Side chains at the interface of a minibinder and glycine cleavage system H protein

The surface that the binder covered on bacterial glycine cleavage system H protein was made of strands bearing acidic and hydrophobic side chains, a loop with a valine and a lysine, and a neighboring helical patch of threonines and proline. The binder, a minibinder of 71 residues, lay across this surface with two helices.

Target sequence: MSDKKINYASDRKYAESHEWVKMEGDLAVIGISDYAQDQLGDVVFVELPAVGTTIEAGKAFGVVESVKAASDVFAPISGKVEAINEKLTTAPETVNKDSLGEGWFIKVRPSNSAEMNKLLDAATYQKKIEAGEIH

Starting binder sequence: SPELRRLRAEEEDIKRRRAEHLARMQVVIERVPETGDPALAALYAEMMPENAVMREELRAVQRQIAAVEAQ

The two are predicted to dock like this:
């Protein structure tokens, strides 16, 4: 169990599966939460889709692997992948160092803007984690 | 229990093999920009399915451990 204080950045939305979405212009930037990277431990491998891939909300688009475990990364929204963070191929530990910033995974052009309304704000996400309602 | 000990030993073996494979993949991918060799990029792509197999082996043994612990 980690004693580290978790950062629940309020400038974005969260899925219960621990992905965050932050809009930057017309593109949705997606990564995993500070809680998720803390639970995983040292990240050693990240598998991301090809640019041009269509992702669908609720379906896995990638994998994050640590020394001890591997987790699917689920799409929080639907859309077309416009960019991937290629740094994670050679420096996957960036996810641990800055999961909310430089450790971003993909940028997506959303295909259904209403899907953002189904995501959690930071306060609600934090409350669910601290209450043990999501792990 | 003997069953749980066996499963945990299997889990550790899978983790070791995975770590070795991931380390080899890292060496390959770091050399792609240095050499510009398309054969290295192709090798990295070929190593991905084996990583996926080991990932599923790890998940499977961890599910078995969880099932035994729930009894």
């Amino acid at each position: 169990m980690s004693d580290k204080k978790i950062n629940y950045a309020s400038d974005r939305k969260y899925a219960e599966s621990h992905e965050w979405v932050k809009m930057e212009g017309d593109l949705a930037v997606i990564g995993i939460s500070d809680y998720a990277q803390d639970q995983l431990g040292d990240v050693v491998f990240v598998e991301l889709p090809a640019v041009g891939t269509t992702i669908e909300a609720g379906k896995a688009f990638g994998v994050v692997e640590s020394v001890k475990a591997a987790s699917d990364v689920f799409a929080p929204i639907s859309g077309k992948v416009e960019a991937i963070n290629e740094k994670l191929t050679t420096a996957p530990e960036t996810v641990n160092k800055d999961s909310l910033g430089e450790g971003w995974f993909i940028k997506v052009r959303p295909s259904n803007s209403a899907e953002m309304n189904k995501l959690l704000d930071a306060a609600t996400y934090q409350k669910k984690i601290e209450a043990g309602e999501i792990h | 229990s003997p069953e749980l000990r066996r499963l945990r030993a299997e889990e550790e073996d899978i983790k070791r093999r995975r770590a070795e494979h991931l380390a080899r993949m890292q060496v390959v991918i770091e050399r792609v920009p240095e050499t510009g060799d398309p054969a290295l990029a192709a090798l990295y792509a070929e190593m991905m399915p084996e990583n996926a197999v080991m990932r599923e082996e790890l998940r499977a043994v961890q599910r078995q451990i969880a099932a035994v612990e729930a009894q």

Every structure here was computed, and every statement about binding was inferred from those models rather than measured. Each mutant carried one swap in the binder, made in the best design so far and compared with it.

1. The swap p.Arg59Gly removed a helix 2 arginine that formed a salt bridge with target Asp72. It was predicted to impair binding severely and was discarded. The mutant could not be placed reliably on the target, so its contacts were unknown. Losing the charge pair probably mattered, although glycine, with its flexible backbone, may also have weakened the helix.

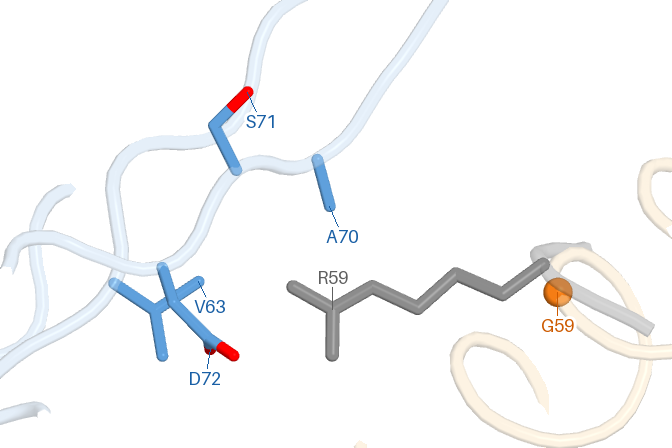
The p.Arg59Gly mutant laid onto the earlier design's pose, with the old side chain gray, the new one orange, and target Val63, Ala70, Ser71 and Asp72 blue. Dashes in these pictures mark polar contacts in a single prediction; the text counts only contacts that most of the models share.

2. In helix 1, p.Arg18Met replaced an arginine that paired with target Glu65 and hydrogen-bonded to the backbone of target Ser66 and Val67. Predicted binding was greatly impaired, and the arginine stayed. No dependable bound arrangement emerged. Methionine is long and flexible but has neither a positive charge nor side-chain hydrogen-bond donors, which plausibly left the carboxylate and backbone oxygens without a partner.

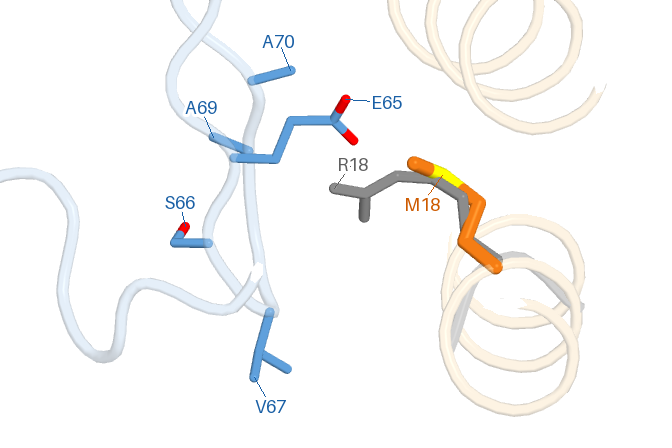
The p.Arg18Met mutant laid onto the earlier pose, beside target Glu65, Ser66 and Val67.

3. Binder Gln26, in helix 1, made a hydrogen bond to the backbone of target Thr90, and p.Gln26Tyr put an aromatic ring in its place. This mutant was predicted to impair binding by a wide margin and was dropped. Its position on the target was uncertain. One possible reason was that a broad, rigid ring fitted poorly where a slender, flexible chain had lain.

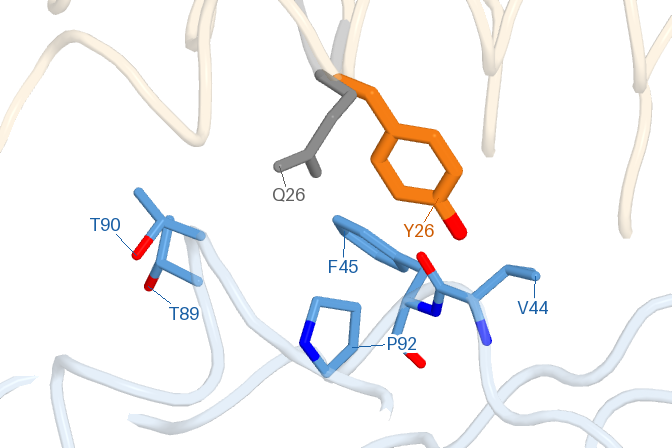
The p.Gln26Tyr mutant laid onto the earlier pose, with target Val44, Phe45, Thr89, Thr90 and Pro92.

4. With p.Arg55Pro, helix 2 gave up an arginine that formed salt bridges with target Glu47 and Glu65 and rested against Val63, Glu65 and Ala70. A large impairment of binding was predicted, so the starting design remained the best design so far. The model offered no trustworthy complex. Proline lacks the backbone NH that helps hold a helix together, so distortion and lost contacts were both likely causes, and this mutant could not separate them.

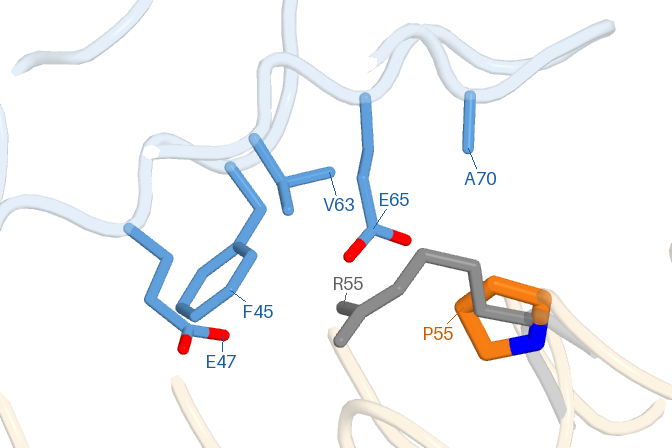
The p.Arg55Pro mutant laid onto the earlier pose, near target Glu47, Val63, Glu65 and Ala70.

5. The swap p.Lys15Phe changed a helix 1 lysine that lay against target Lys68. It was predicted to improve binding and was carried forward. Phe15 contacted both Val67 and Lys68 of the target loop. Elsewhere, binder Ala19 met target Val67 and binder Leu22 reached target Val44, while binder Met48 lost touch with target Glu47. The ring probably suited the valine and the hydrocarbon stem of the target lysine, and the swap also removed a pairing of like charges.

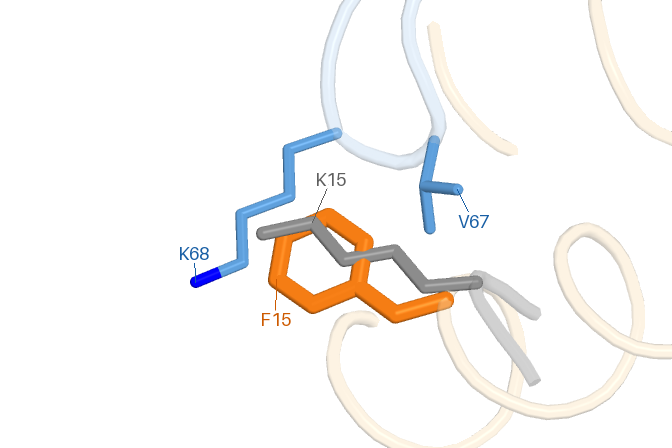
The swap p.Lys15Phe, with target Val67 and Lys68.

6. Binder Leu22 in helix 1 now sat against target Val44 and Phe45, and p.Leu22Phe enlarged it. Predicted binding improved, making this mutant the best design so far. Phe22 kept those neighbors and extended to target Glu65. Binder Asn51 gained contact with target Phe45, and binder Arg59 gained a hydrogen bond to the backbone of target Ala70. In exchange, binder Met25 drew back from Phe45 and binder Arg55 lost its packing against Glu65, though not the salt bridge. The larger, flat side chain likely covered this hydrophobic patch more fully.

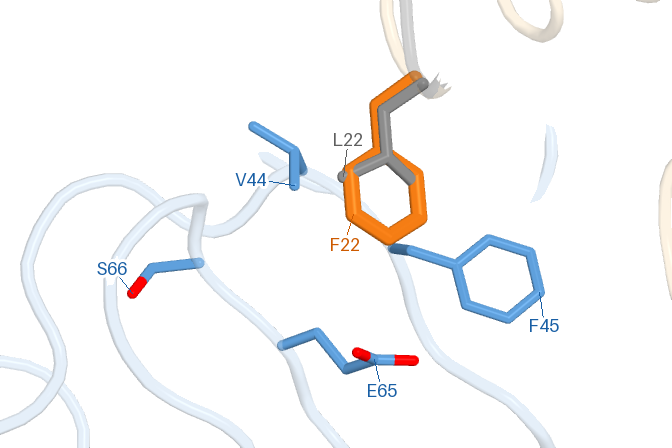
The swap p.Leu22Phe, with target Val44, Phe45, Glu65 and Ser66.

7. Further along helix 1, p.Pro33Val replaced a proline that had no lasting contact with the target. The swap was predicted to improve binding and was kept alongside Phe15 and Phe22. Val33 only grazed target Thr90, and binder Asn51 lost its contact with target Phe45, so the contacts did not explain the gain. Removing a proline may have let this part of the helix adopt a more regular shape.

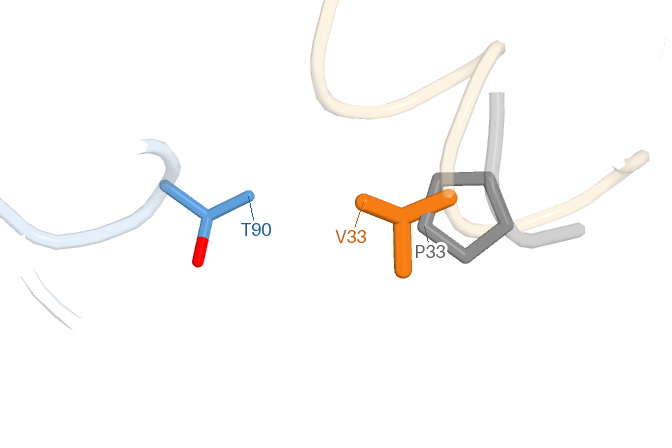
The swap p.Pro33Val, with target Thr90.

8. The swap p.Glu10Gln neutralized a helix 1 glutamate that did not engage the target. Predicted binding was essentially unchanged, and the swap was not retained. The glutamine also stayed clear of the target, suggesting that this charge mattered little to the interface.

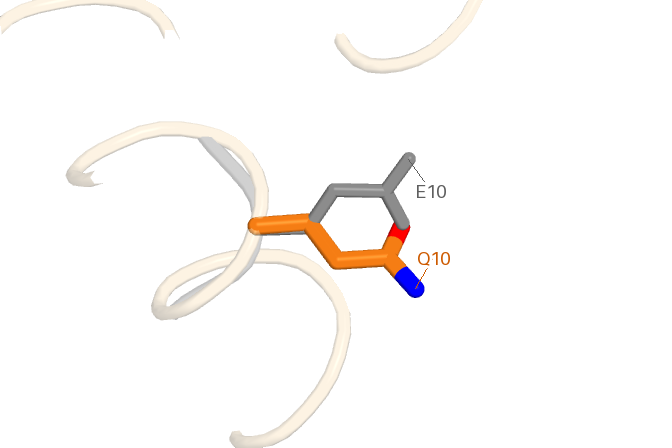
The swap p.Glu10Gln, with no target residue near enough to draw.

9. Binder Glu20, also in helix 1, had no regular partner on the target, and p.Glu20Asp shortened it while preserving its charge. This was predicted neither to improve nor to impair binding, so Glu20 remained. Aspartate found no partner either. Successive residues in a helix point in different directions, which probably explained how a neighbor of binder Ala19 could be so uninvolved.

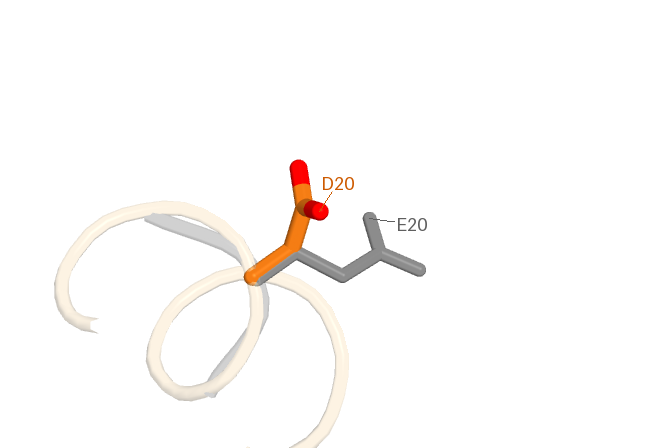
The swap p.Glu20Asp, with no target residue within drawing range.

10. The swap p.Gln26Met returned to the helix 1 glutamine that hydrogen-bonded to the backbone of target Thr90. Binding was predicted to stay about level, and glutamine was kept. Met26 gave up the hydrogen bond and lay against target Thr90 and Pro92 instead, so nonpolar contact apparently could stand in for it. This pointed to shape as the trouble with tyrosine, although that swap had been made in an earlier design.

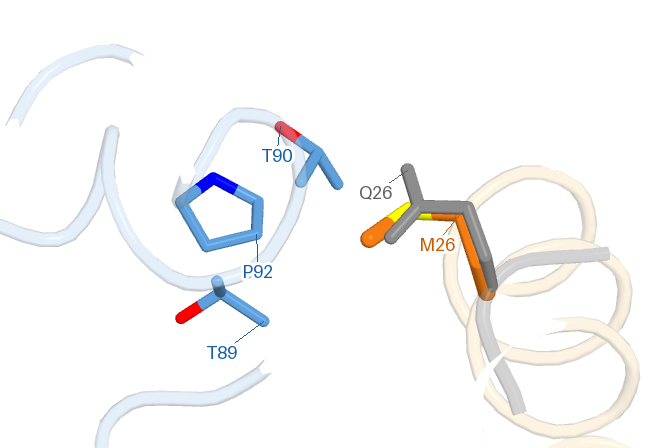
The swap p.Gln26Met, with target Thr89, Thr90 and Pro92.

11. A charge reversal, p.Arg16Glu, altered a helix 1 arginine that made no persistent target contact. It left predicted binding much as it was and was set aside. Glu16 was equally detached. The value of an arginine seemed to depend on having a specific partner across the interface.

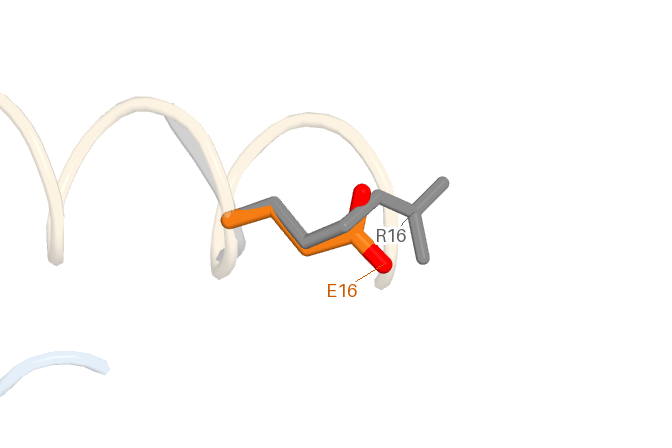
The swap p.Arg16Glu, with no target residue close enough to appear.

12. In p.Arg18Tyr, a phenol ring took the place of the helix 1 arginine that held target Glu65 and the backbone of Ser66 and Val67. The swap was predicted to impair binding sharply and was rejected. Tyr18 hydrogen-bonded to Glu65 and pressed against it and target Ala70, but the salt bridge and backbone bonds were gone. Binder Ala19, Leu58 and Gln62 also lost their respective contacts with target Val67, Ala69 and Lys68, while binder Met25 regained target Phe45. Together with the methionine mutant, this suggested that arginine's charged, hydrogen-bonding tip anchored the binder at the target loop.

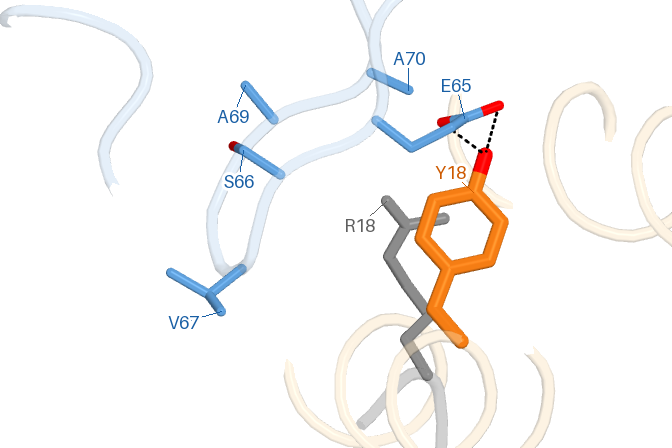
The swap p.Arg18Tyr, with target Glu65, Ser66, Val67, Ala69 and Ala70.

13. On helix 2, p.Glu46Gln exchanged an acid for an amide at a position with no stable target contact. No appreciable change in binding was predicted, and the best design so far stood. Gln46 likewise took no part in the interface, the likely reason its charge was dispensable.

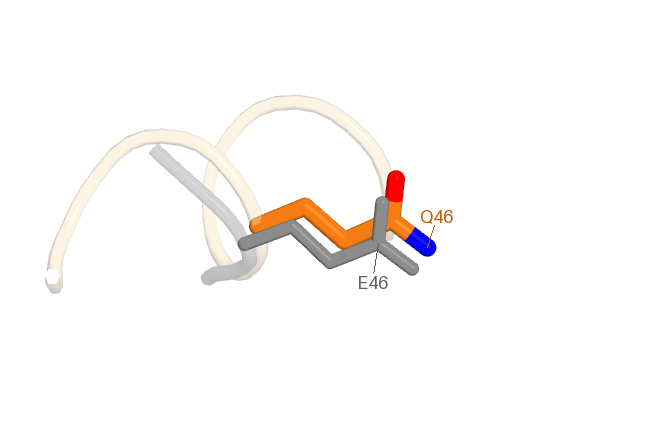
The swap p.Glu46Gln, with no target residue near enough to show.

14. Binder Arg8, early in helix 1, lay away from the target, and p.Arg8Lys substituted another basic side chain. Predicted binding held roughly steady, so Arg8 stayed. Lysine made no sustained contact, and a conservative swap outside the interface presumably had little to disturb.

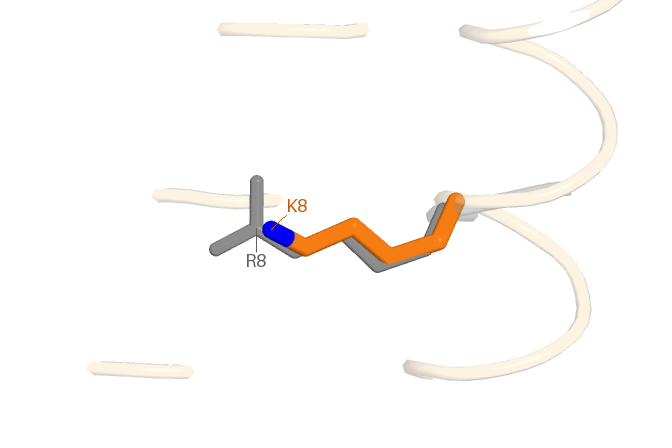
The swap p.Arg8Lys, with the target too distant to draw.

15. The swap p.Ala60Ser added a hydroxyl to a helix 2 alanine that had no consistent contact with the target. It was predicted to make little difference to binding and was not adopted. Although adjacent to binder Arg59, the serine acquired no target partner, probably because it faced elsewhere.

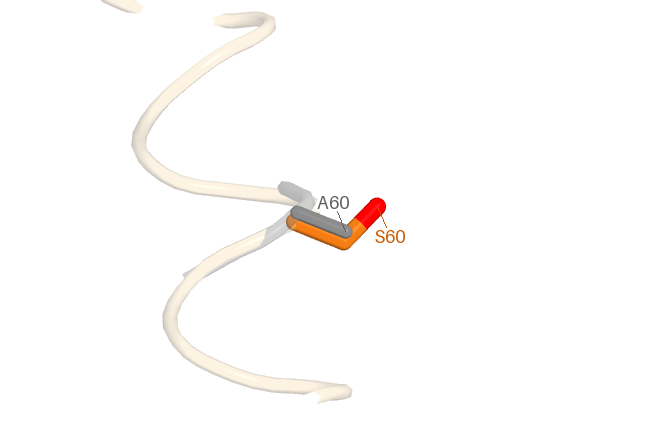
The swap p.Ala60Ser, with no target residue in drawing distance.

16. Binder Leu58 in helix 2 rested on target Ala69, and p.Leu58Tyr introduced a longer, aromatic side chain. Binding was predicted to be strongly impaired, and leucine was retained. Tyr58 touched target Lys68 and Ala69 and hydrogen-bonded to the Lys68 backbone, while binder Gln62 lost its own bond to that backbone. The tyrosine may have crowded the loop and displaced the glutamine, so that its new contacts came at a greater cost.

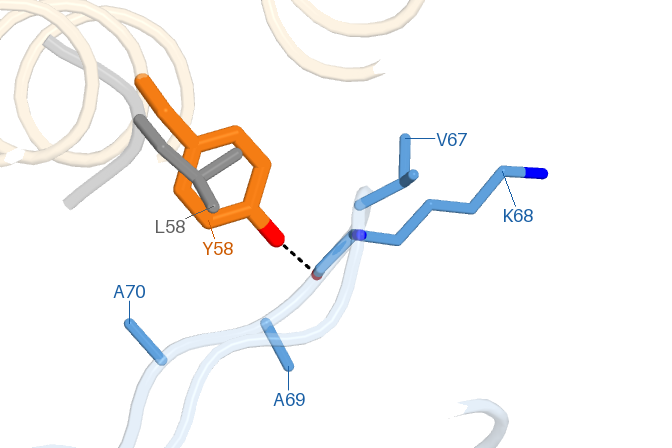
The swap p.Leu58Tyr, with target Val67, Lys68, Ala69 and Ala70.

17. The swap p.Ile29Thr put a smaller, polar residue where a helix 1 isoleucine leaned on target Thr89 and Thr90. It was predicted to impair binding and was not kept. Thr29 touched the same threonines, and binder Asn51 regained contact with target Phe45, so the contacts alone did not account for the loss. Threonine probably buried less nonpolar surface, and it also tends to favor helices less than isoleucine does.

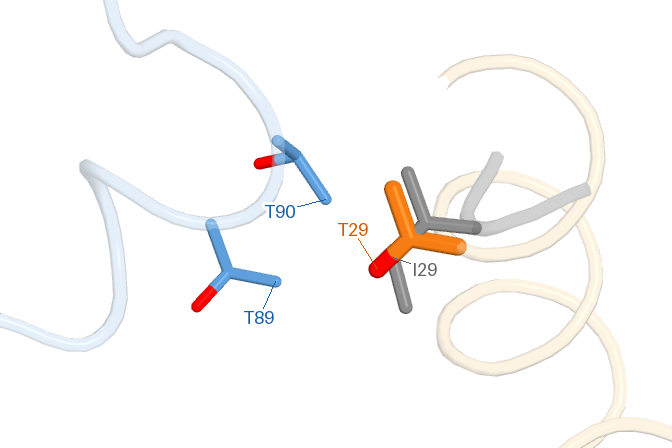
The swap p.Ile29Thr, with target Thr89 and Thr90.

18. Binder Met25 in helix 1 only brushed target Phe45, and p.Met25Glu made it acidic. The prediction was for about the same binding, so methionine remained. Glu25 settled against Phe45, as did binder Asn51, and binder Arg55 recovered its packing with target Glu65 while binder Phe22 lost it. These shifts may have offset one another, with the glutamate offering its hydrocarbon stem to the ring and its charge to water.

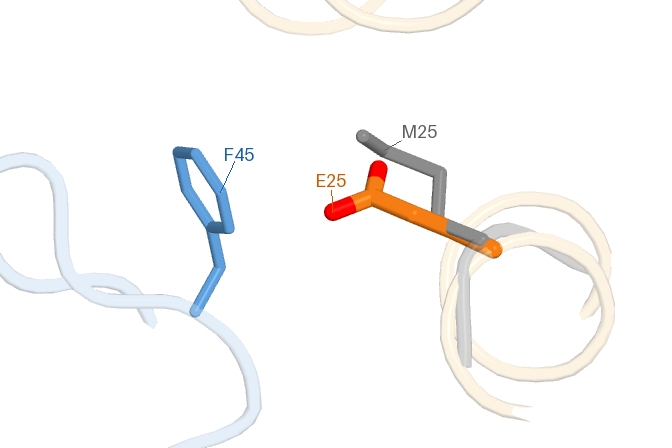
The swap p.Met25Glu, with target Phe45.

The best design overall was mutant 7, which carried p.Lys15Phe + p.Leu22Phe + p.Pro33Val. Together these swaps were predicted to improve binding greatly over the starting design, and the interface was modelled with confidence.

Final binder sequence: SPELRRLRAEEEDIFRRRAEHFARMQVVIERVVETGDPALAALYAEMMPENAVMREELRAVQRQIAAVEAQ

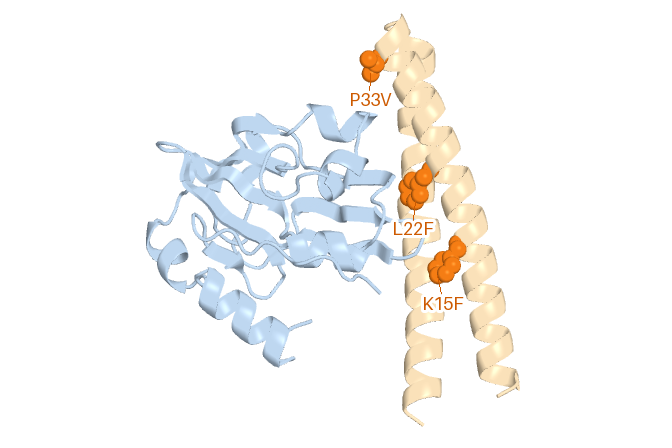
The whole final complex, with the target pale blue, the binder pale orange, and side chains that differ from the start as orange spheres.

For this target, the predictions favored a binder that met the acidic residues with arginines: Arg18 at target Glu65 and the backbone of Ser66 and Val67, Arg55 at target Glu65, and Arg59 at target Asp72 and the Ala70 backbone. The case was clearest for Arg18, since the other two were replaced only by residues that also disrupt helices. Nonpolar contacts surrounded these charge pairs. Phenylalanine was favored at binder position 15, over target Val67 and Lys68, and at position 22, over target Val44 and Phe45. Isoleucine was preferred to threonine at position 29, leucine to tyrosine at 58, and valine to proline at 33. Binder Ala19, Met48 and Gln62 completed the modelled interface but were never varied.

Binder position 26 accepted a flexible glutamine or methionine, position 25 tolerated glutamate, and the swaps at 8, 10, 16, 20, 46 and 60 made little predicted difference. The predictions argued against methionine or tyrosine at 18, proline at 55, glycine at 59, and tyrosine at 26 or 58, where a ring seemed to lack the room it had at 15 and 22.